The target is Prp, a ribosomal processing cysteine protease from Helcococcus. The site is a largely helical surface, bordered by a loop and a strand, and the binder is a nanobody.

Target sequence: MIKVKIKKRKDYITGFEMSGHAEFDKFGKDIVCAAASMLAYNTIDTFTDLLKLKDYIKYSVKDNLINFELEPEIQEINMHDSQLILKKFELGMKSLVAQYGDYVKIYYTEV

Starting nanobody: QVQLVESGGGSVQAGGSLRLSCAASGYPVSDLTLGWFRQAPGKEREGVAALIGKYGAAYYADSVKGRFTVSLDNAKNTVYLQMNSLKPEDTALYYCAAVPRTIPFLLEEEAYDYWGQGTQVTVSA

Co-folded model of the target and the binder:
């Protein structure tokens, strides 16, 4: 199962953690794993490559664990786009859960 | 344009170790996804390991997990495949491959744009 933890402070998303494996299919062709990881990678890459905000985020990517966090200072630099991109990630994950809820779950953590 | 040159192949007894190198030029390895593939005589080429250079994230085929380790040297622009506990079944021509983007299926050869010439690994019983 993939577990997606969305970290929030009220309505402000501070980051996410994605852990585990879907185990929907085998041998690197698991479409649920592929969809979830591409949502996470694309989110990280949007901050680094499109928004050019690498210095205002922290992330790590491992086989079964992806962590992402905003630095607090990003609120003064780019509140609108940073929240839009993280809400887009949440929206995409909700769509995946709607179809593959046996393999992916979303959790929320107040931070 | 990315150029890849593999080295470190050779002959070894079963249970032995080898380290393969993939020297990249034309692109920093930190901006590449790199894959290691192998092809035994009469078989289809298969992915064995991959590294997403941007993240330092490694992925392995089940057949080599725990025995093979991929690593990155940014200063030398080189990716390594450390192969331990080698078996005769690991005998193959080993290729390094690269693509300048993150991809969802890291061990699928069709996703990779650039390929090295390969280095032979032979493991005798």
């Amino acid at each position: 199962m993939i577990k997606v933890k969305i970290k929030k402070r009220k309505d402000y998303i501070t980051g996410f953690e994605m852990s585990g494996h879907a185990e929907f299919d085998k041998f690197g062709k698991d479409i649920v794993c592929a969809a979830a990881s591409m949502l996470a990678y694309n989110t990280i890459d949007t901050f680094t490559d499109l928004l050019k905000l690498k210095d205002y985020i922290k992330y790590s990517v491992k086989d079964n664990l992806i962590n992402f966090e905003l630095e607090p200072e990003i609120q003064e630099i780019n509140m609108h786009d940073s929240q839009l991109i993280l809400k887009k990630f949440e929206l995409g994950m909700k769509s995946l859960v709607a179809q593959y809820g046996d393999y992916v779950k979303i959790y929320y953590t107040e931070v | 344009q990315v150029q890849l040159v593999e080295s470190g192949g050779g002959s070894v007894q079963a249970g032995g170790s080898l380290r393969l190198s993939c020297a990249a030029s034309g692109y920093p390895v930190s901006d590449l996804t790199l894959g290691w593939f192998r092809q035994a005589p009469g078989k289809e080429r298969e992915g064995v390991a991959a590294l997403i250079g941007k993240y330092g994230a490694a992925y392995y085929a089940d057949s080599v997990k725990g025995r093979f380790t991929v690593s990155l040297d940014n200063a030398k622009n080189t990716v390594y495949l450390q192969m331990n506990s080698l078996k005769p079944e690991d005998t193959a021509l080993y290729y390094c491959a690269a693509v300048p983007r993150t991809i969802p299926f890291l061990l699928e050869e069709e996703a990779y744009d650039y390929w090295g010439q390969g280095t032979q690994v032979t493991v005798s019983a």

Numbering is sequential along each chain and follows no antibody scheme. The site's helical part includes Ala34, Ser37, Met38, Tyr41, Ile44 and the acidic Asp45 and Asp49. Its loop supplies Phe27, Gly28 and Lys29, and its strand Tyr59 and Val61. However plausible they look, all structures and binding effects here are computed, not measured.

Each round mutates the baseline, the best design so far, which is initially the starting nanobody.

Q: What does Tyr55Asp, in the binder's CDR2 loop, do?

A: It is predicted to diminish binding sharply. The tyrosine rests against target Tyr41, Tyr59 and Val61 and hydrogen-bonds to Asp45, whereas the variant cannot be placed reliably. Losing the ring and bringing a negative charge near Asp45 probably both hurt.

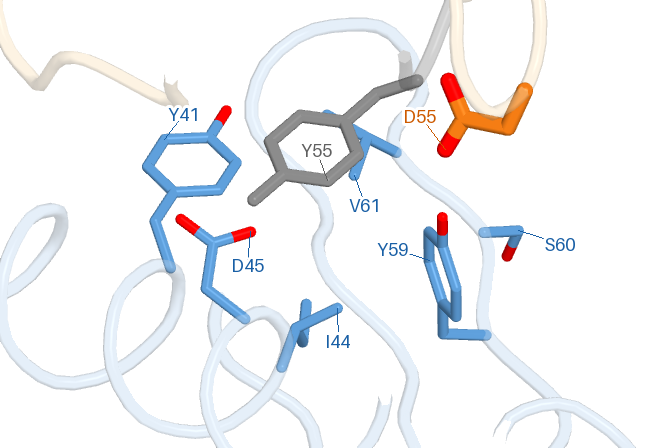
Tyr55Asp near target Tyr41, Asp45 and Tyr59, with the old side chain gray, the new one orange and target residues blue. Dashes in these pictures mark polar contacts in a single prediction; a bond that most other predictions lack is treated as absent in the text.

Q: How does the neighboring Lys54Arg fare?

A: Predicted binding is essentially unchanged, so lysine stays. Arginine keeps the salt bridges to target Asp45 and Asp49 but loses lysine's contacts with Thr48, suggesting that either positive side chain suits this acidic patch.

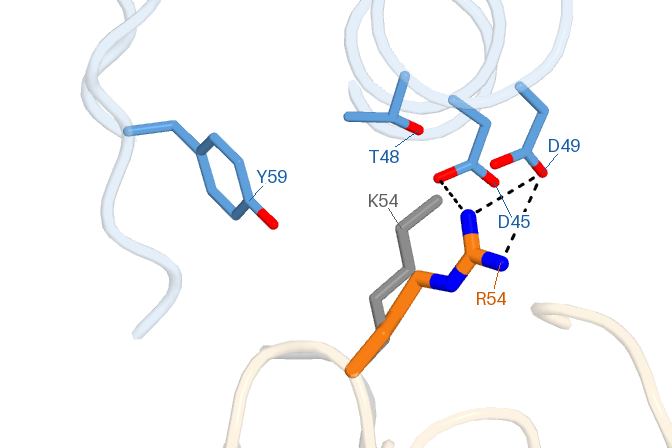
Lys54Arg beside target Asp45, Thr48 and Asp49.

Q: What should we expect from Tyr55Phe?

A: This mutation is predicted to diminish binding. The ring still meets target Tyr41, Tyr59 and Val61, and now Ile44, but the hydrogen bond to Asp45 disappears with the hydroxyl. That bond appears to matter.

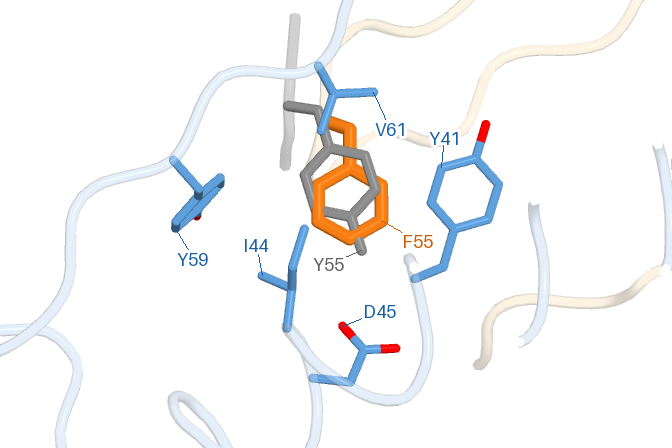
Tyr55Phe among target Tyr41, Ile44, Asp45, Tyr59 and Val61.

Q: What about Lys54Gln + Tyr59Ala + Pro104Arg, spanning CDR2 and CDR3?

A: Together they are predicted to diminish binding greatly, and no dependable pose emerges. They remove the charge facing target Asp45 and Asp49, the ring against Asp63, and the proline against Ala34 and Met38. We cannot tell which loss matters most.

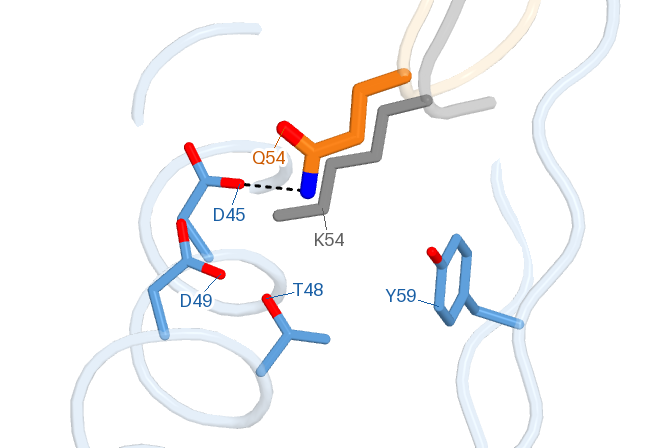
Lys54Gln near target Asp45, Thr48 and Asp49.

Q: Within CDR3, what comes of Pro104Thr + Leu107Phe + Glu108Tyr?

A: The trio is predicted to boost binding and becomes the baseline. Thr104 keeps proline's contacts with target Ala34 and Met38, adds Ser37 and Tyr41, and hydrogen-bonds to the Ala34 backbone. Where leucine had no lasting contact, Phe107 lies against target Phe27 and Gly28, forming a main-chain hydrogen bond with the latter. Tyr108 gives up glutamate's salt bridge to target Lys29 and only grazes Gly28, while binder Tyr59 trades target Asp63 for Phe27. This round alone cannot assign credit.

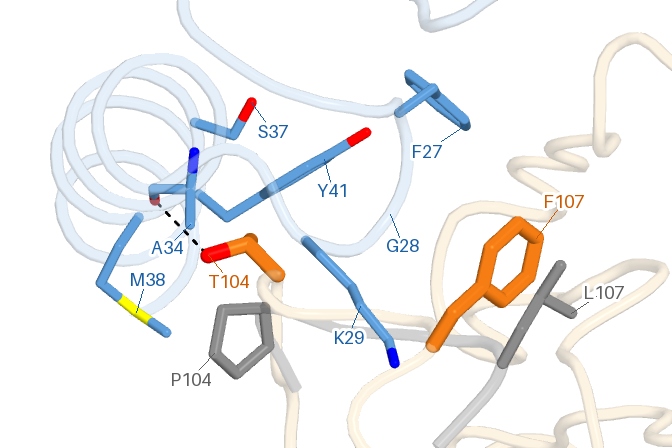
Pro104Thr and Leu107Phe with target Phe27, Gly28, Ala34, Ser37, Met38 and Tyr41.

Q: Back in CDR2, what is the effect of Tyr55Gly?

A: It is predicted to diminish binding severely, leaving the pose uncertain. Glycine has no side chain to replace the ring among target Tyr41, Ile44, Tyr59 and Val61, or the hydrogen bond to Asp45.

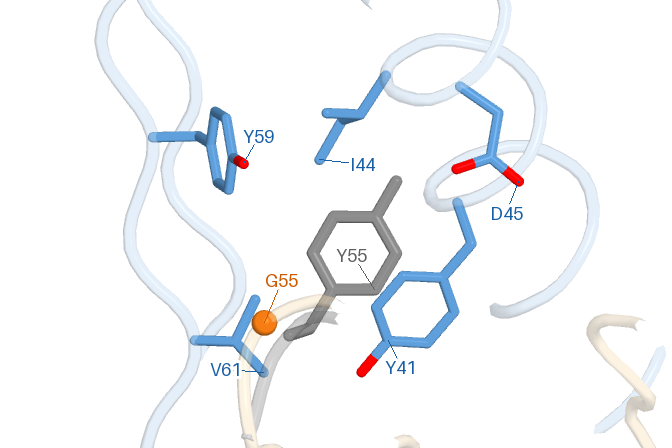
Tyr55Gly, laid onto the earlier design's pose, near target Tyr41, Asp45 and Val61.

Q: How does the design respond to Leu106Ala in CDR3?

A: Alanine is predicted to boost binding, and it is carried forward. Yet position 106 loses its main-chain hydrogen bond to target Gly28, keeping no stable contact, and binder Tyr59 loses a hydrogen bond to target Tyr41. The contacts do not explain this gain.

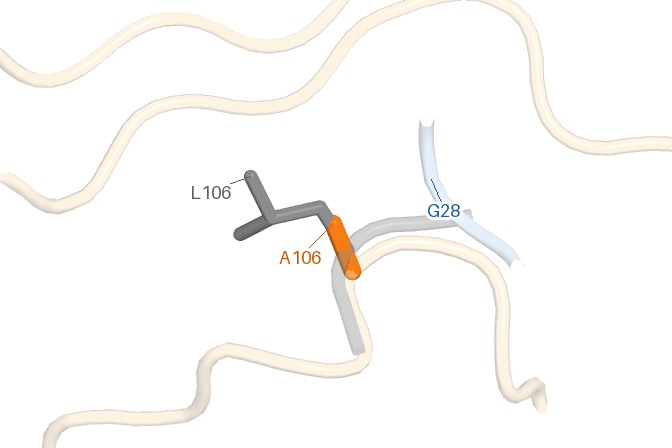
Leu106Ala beside target Gly28.

Q: Suppose we make Thr104Trp?

A: That is predicted to diminish binding greatly. Tryptophan still touches target Ala34, Met38 and Tyr41, but loses Ser37 and the hydrogen bond to the Ala34 backbone. Bulk seems a poor substitute for a well-placed hydroxyl.

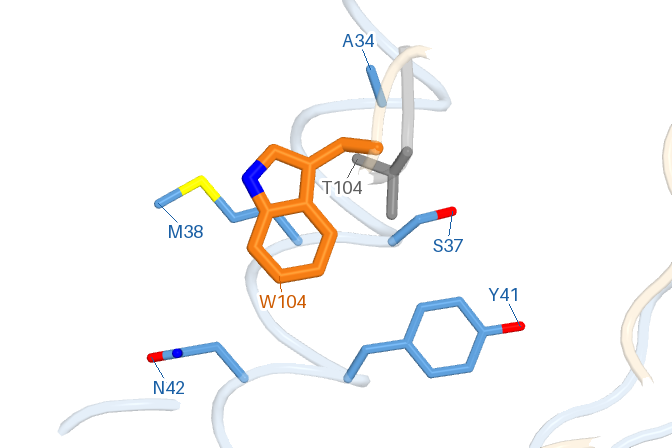
Thr104Trp among target Ala34, Ser37, Met38 and Tyr41.

Q: Where does Thr102Phe + Phe105Gln + Ala106Asn, all in CDR3, take us?

A: The combination is predicted to diminish binding. Phe102 spreads over target Met38, Tyr41, Asn42 and Asp45 but lacks threonine's hydrogen bond to Asp45. Gln105 merely brushes target Ala34, where phenylalanine packed, and Asn106, like alanine, finds no regular partner. Binder Tyr55 also loses some contact with target Ile44 and Asp45. Contacts gained elsewhere apparently do not compensate, though no single mutation can be blamed.

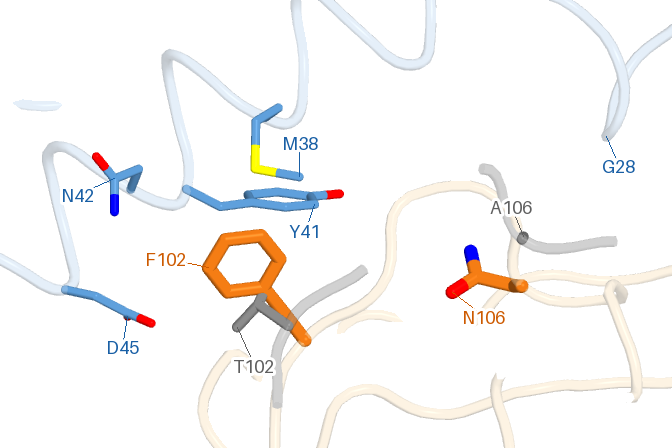
Thr102Phe and Ala106Asn with target Gly28, Met38, Tyr41 and Asp45.

Q: And Thr104Pro + Ala106Ile + Phe107Leu?

A: These are predicted to diminish binding sharply. Proline retains only target Ala34 and Met38, without the hydrogen bond, and binder Tyr55 again loses some contact with target Asp45. Ile106 makes no lasting contact, while Leu107 reaches target Phe27, which Phe107 does not hold steadily in this baseline. Position 104 is a plausible cause, but it is not isolated here.

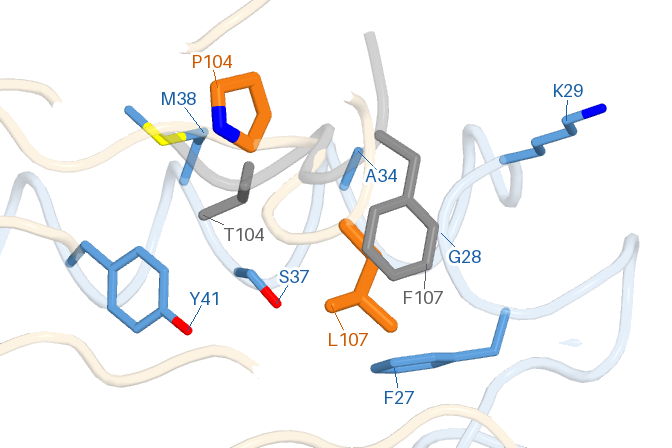
Thr104Pro and Phe107Leu with target Phe27, Ala34, Ser37 and Met38.

Q: What happens with Ile103Met in CDR3?

A: Predicted binding stays about level, and the baseline stands. Both side chains only skim target Met38, and a new contact between binder Phe105 and target Ile31 brings no evident benefit.

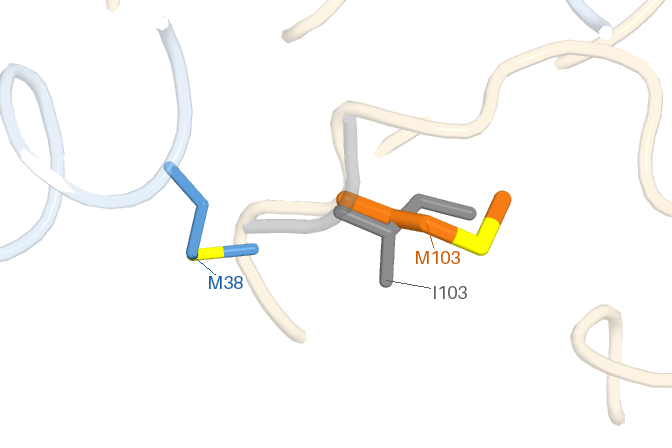
Ile103Met beside target Met38.

Q: How about Thr104Ala?

A: It is predicted to diminish binding greatly. Alanine touches target Ala34 and Met38 but loses Ser37, Tyr41 and the backbone hydrogen bond. Among other shifts, binder Tyr55 sheds some contact with target Asp45. Being small is evidently not enough at 104.

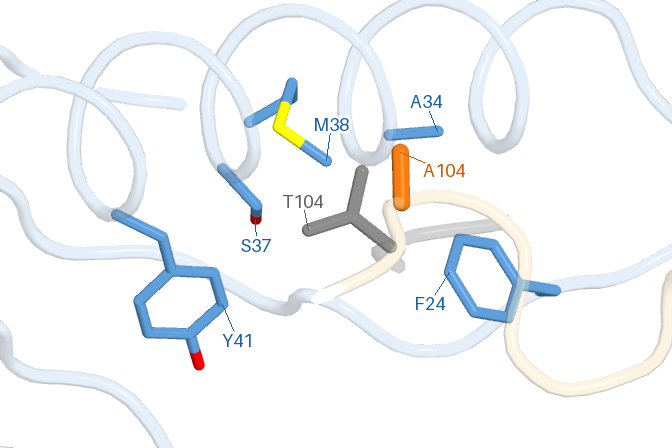
Thr104Ala near target Ala34, Ser37, Met38 and Tyr41.

Q: What, then, of Thr104Ser?

A: Serine is predicted to diminish binding, though less than alanine. It preserves the hydrogen bond to target Ala34 and the packing with Ala34, Ser37 and Met38, but misses Tyr41. Binder Tyr55 also loses its bond to the backbone of target Asp45. Threonine's hydroxyl and methyl groups therefore both seem useful.

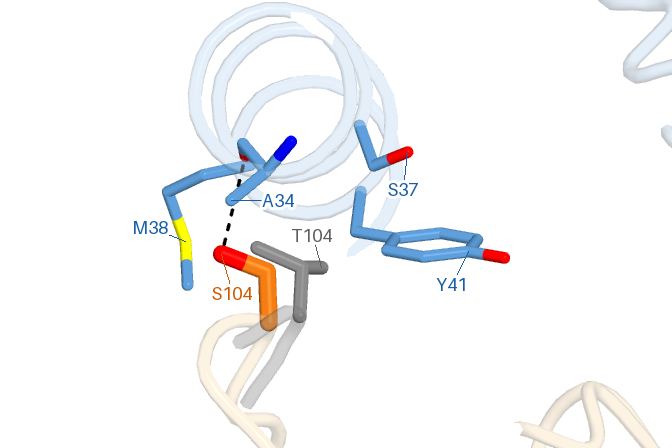
Thr104Ser with target Ala34, Ser37, Met38 and Tyr41.

Q: What follows from Tyr55Gln + Tyr59Lys + Ala106Leu?

A: The set is predicted to diminish binding severely and yields no trustworthy pose. In the baseline, binder Tyr59 and Ala106 hardly engage the target, whereas Tyr55 nestles between its helix and strand. Losing that ring is the likeliest cause, although the other mutations may contribute.

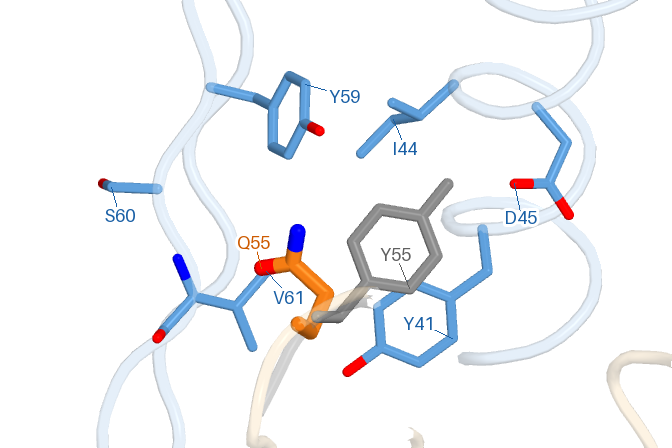
Tyr55Gln, laid onto the earlier design's pose, near target Tyr41, Asp45 and Tyr59.

Q: How does Tyr55Ile compare with the baseline?

A: It is predicted to diminish binding sharply, with no reliable placement. Isoleucine is hydrophobic, but it probably cannot mimic a flat ring among target Tyr41, Ile44, Tyr59 and Val61, and it offers Asp45 no hydroxyl.

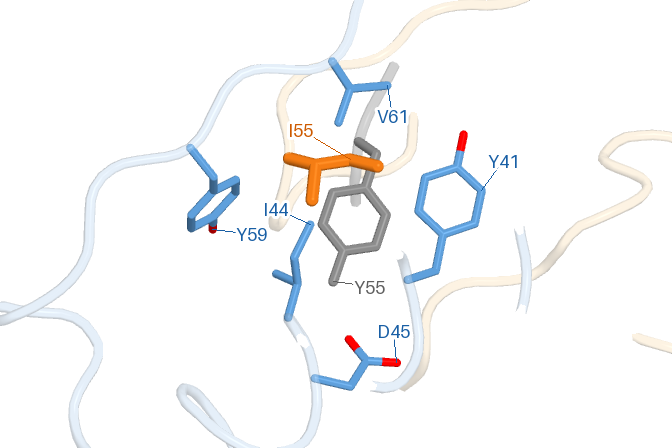
Tyr55Ile among target Tyr41, Ile44, Asp45, Tyr59 and Val61.

Q: What does Ile103Thr do?

A: It is predicted to boost binding and joins the baseline. Threonine, like isoleucine, only grazes target Met38. Nearby, however, binder Phe105 gains packing against that methionine, and binder Tyr108 settles against target Lys29 and hydrogen-bonds to its backbone. The benefit may be indirect, through the shape of CDR3.

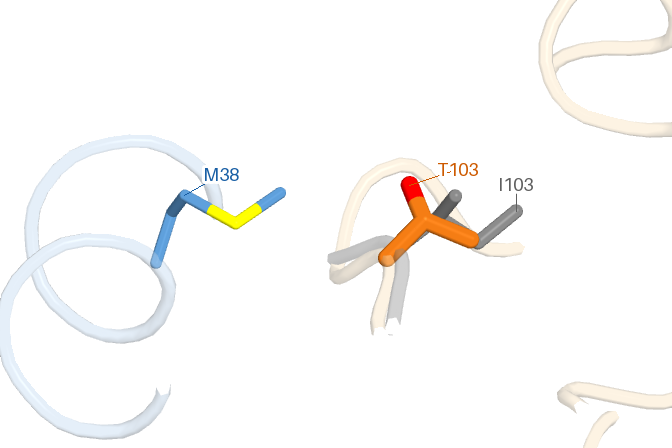
Ile103Thr beside target Met38.

The best design overall carries Ile103Thr + Pro104Thr + Leu106Ala + Leu107Phe + Glu108Tyr. It is predicted to bind far better than the start, with a confidently modelled interface.

Final nanobody: QVQLVESGGGSVQAGGSLRLSCAASGYPVSDLTLGWFRQAPGKEREGVAALIGKYGAAYYADSVKGRFTVSLDNAKNTVYLQMNSLKPEDTALYYCAAVPRTTTFAFYEEAYDYWGQGTQVTVSA

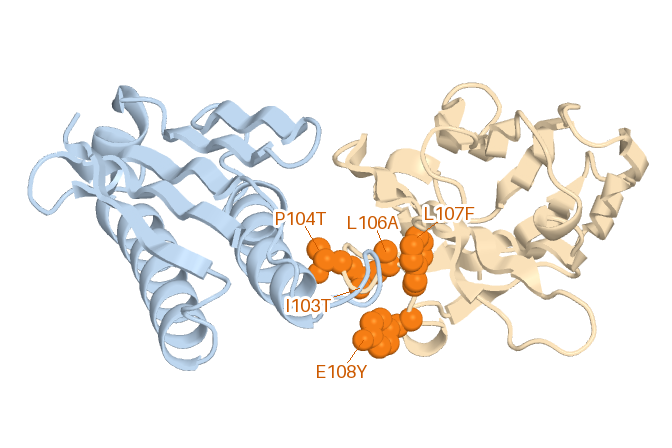
The whole final complex, with the target pale blue, the binder pale orange and side chains that differ from the start as orange spheres.

So what does this target want? In the binder's CDR2, the predictions favor tyrosine at 55, its ring between the target's helix and strand and its hydroxyl bonded to Asp45. Lysine or arginine at 54 suits target Asp45 and Asp49. Binder Ile52 and Thr102 rest on target Tyr41, with Thr102 also bonding to Asp45, though neither is tested alone.

In CDR3, the predictions favor threonine at 104, which both fits against the target helix and bonds to its backbone. Aromatic residues at 105, 107 and 108 cover target Ala34, Met38 and the Phe27 to Lys29 loop in the final model, but their separate contributions are unknown. At 103 and 106, which scarcely touch the target, threonine and alanine respectively do better than the larger hydrophobic originals. Above all, the predictions argue against giving up the ring or hydroxyl at 55, or replacing Thr104 with something bulkier, smaller or unable to make its hydrogen bond.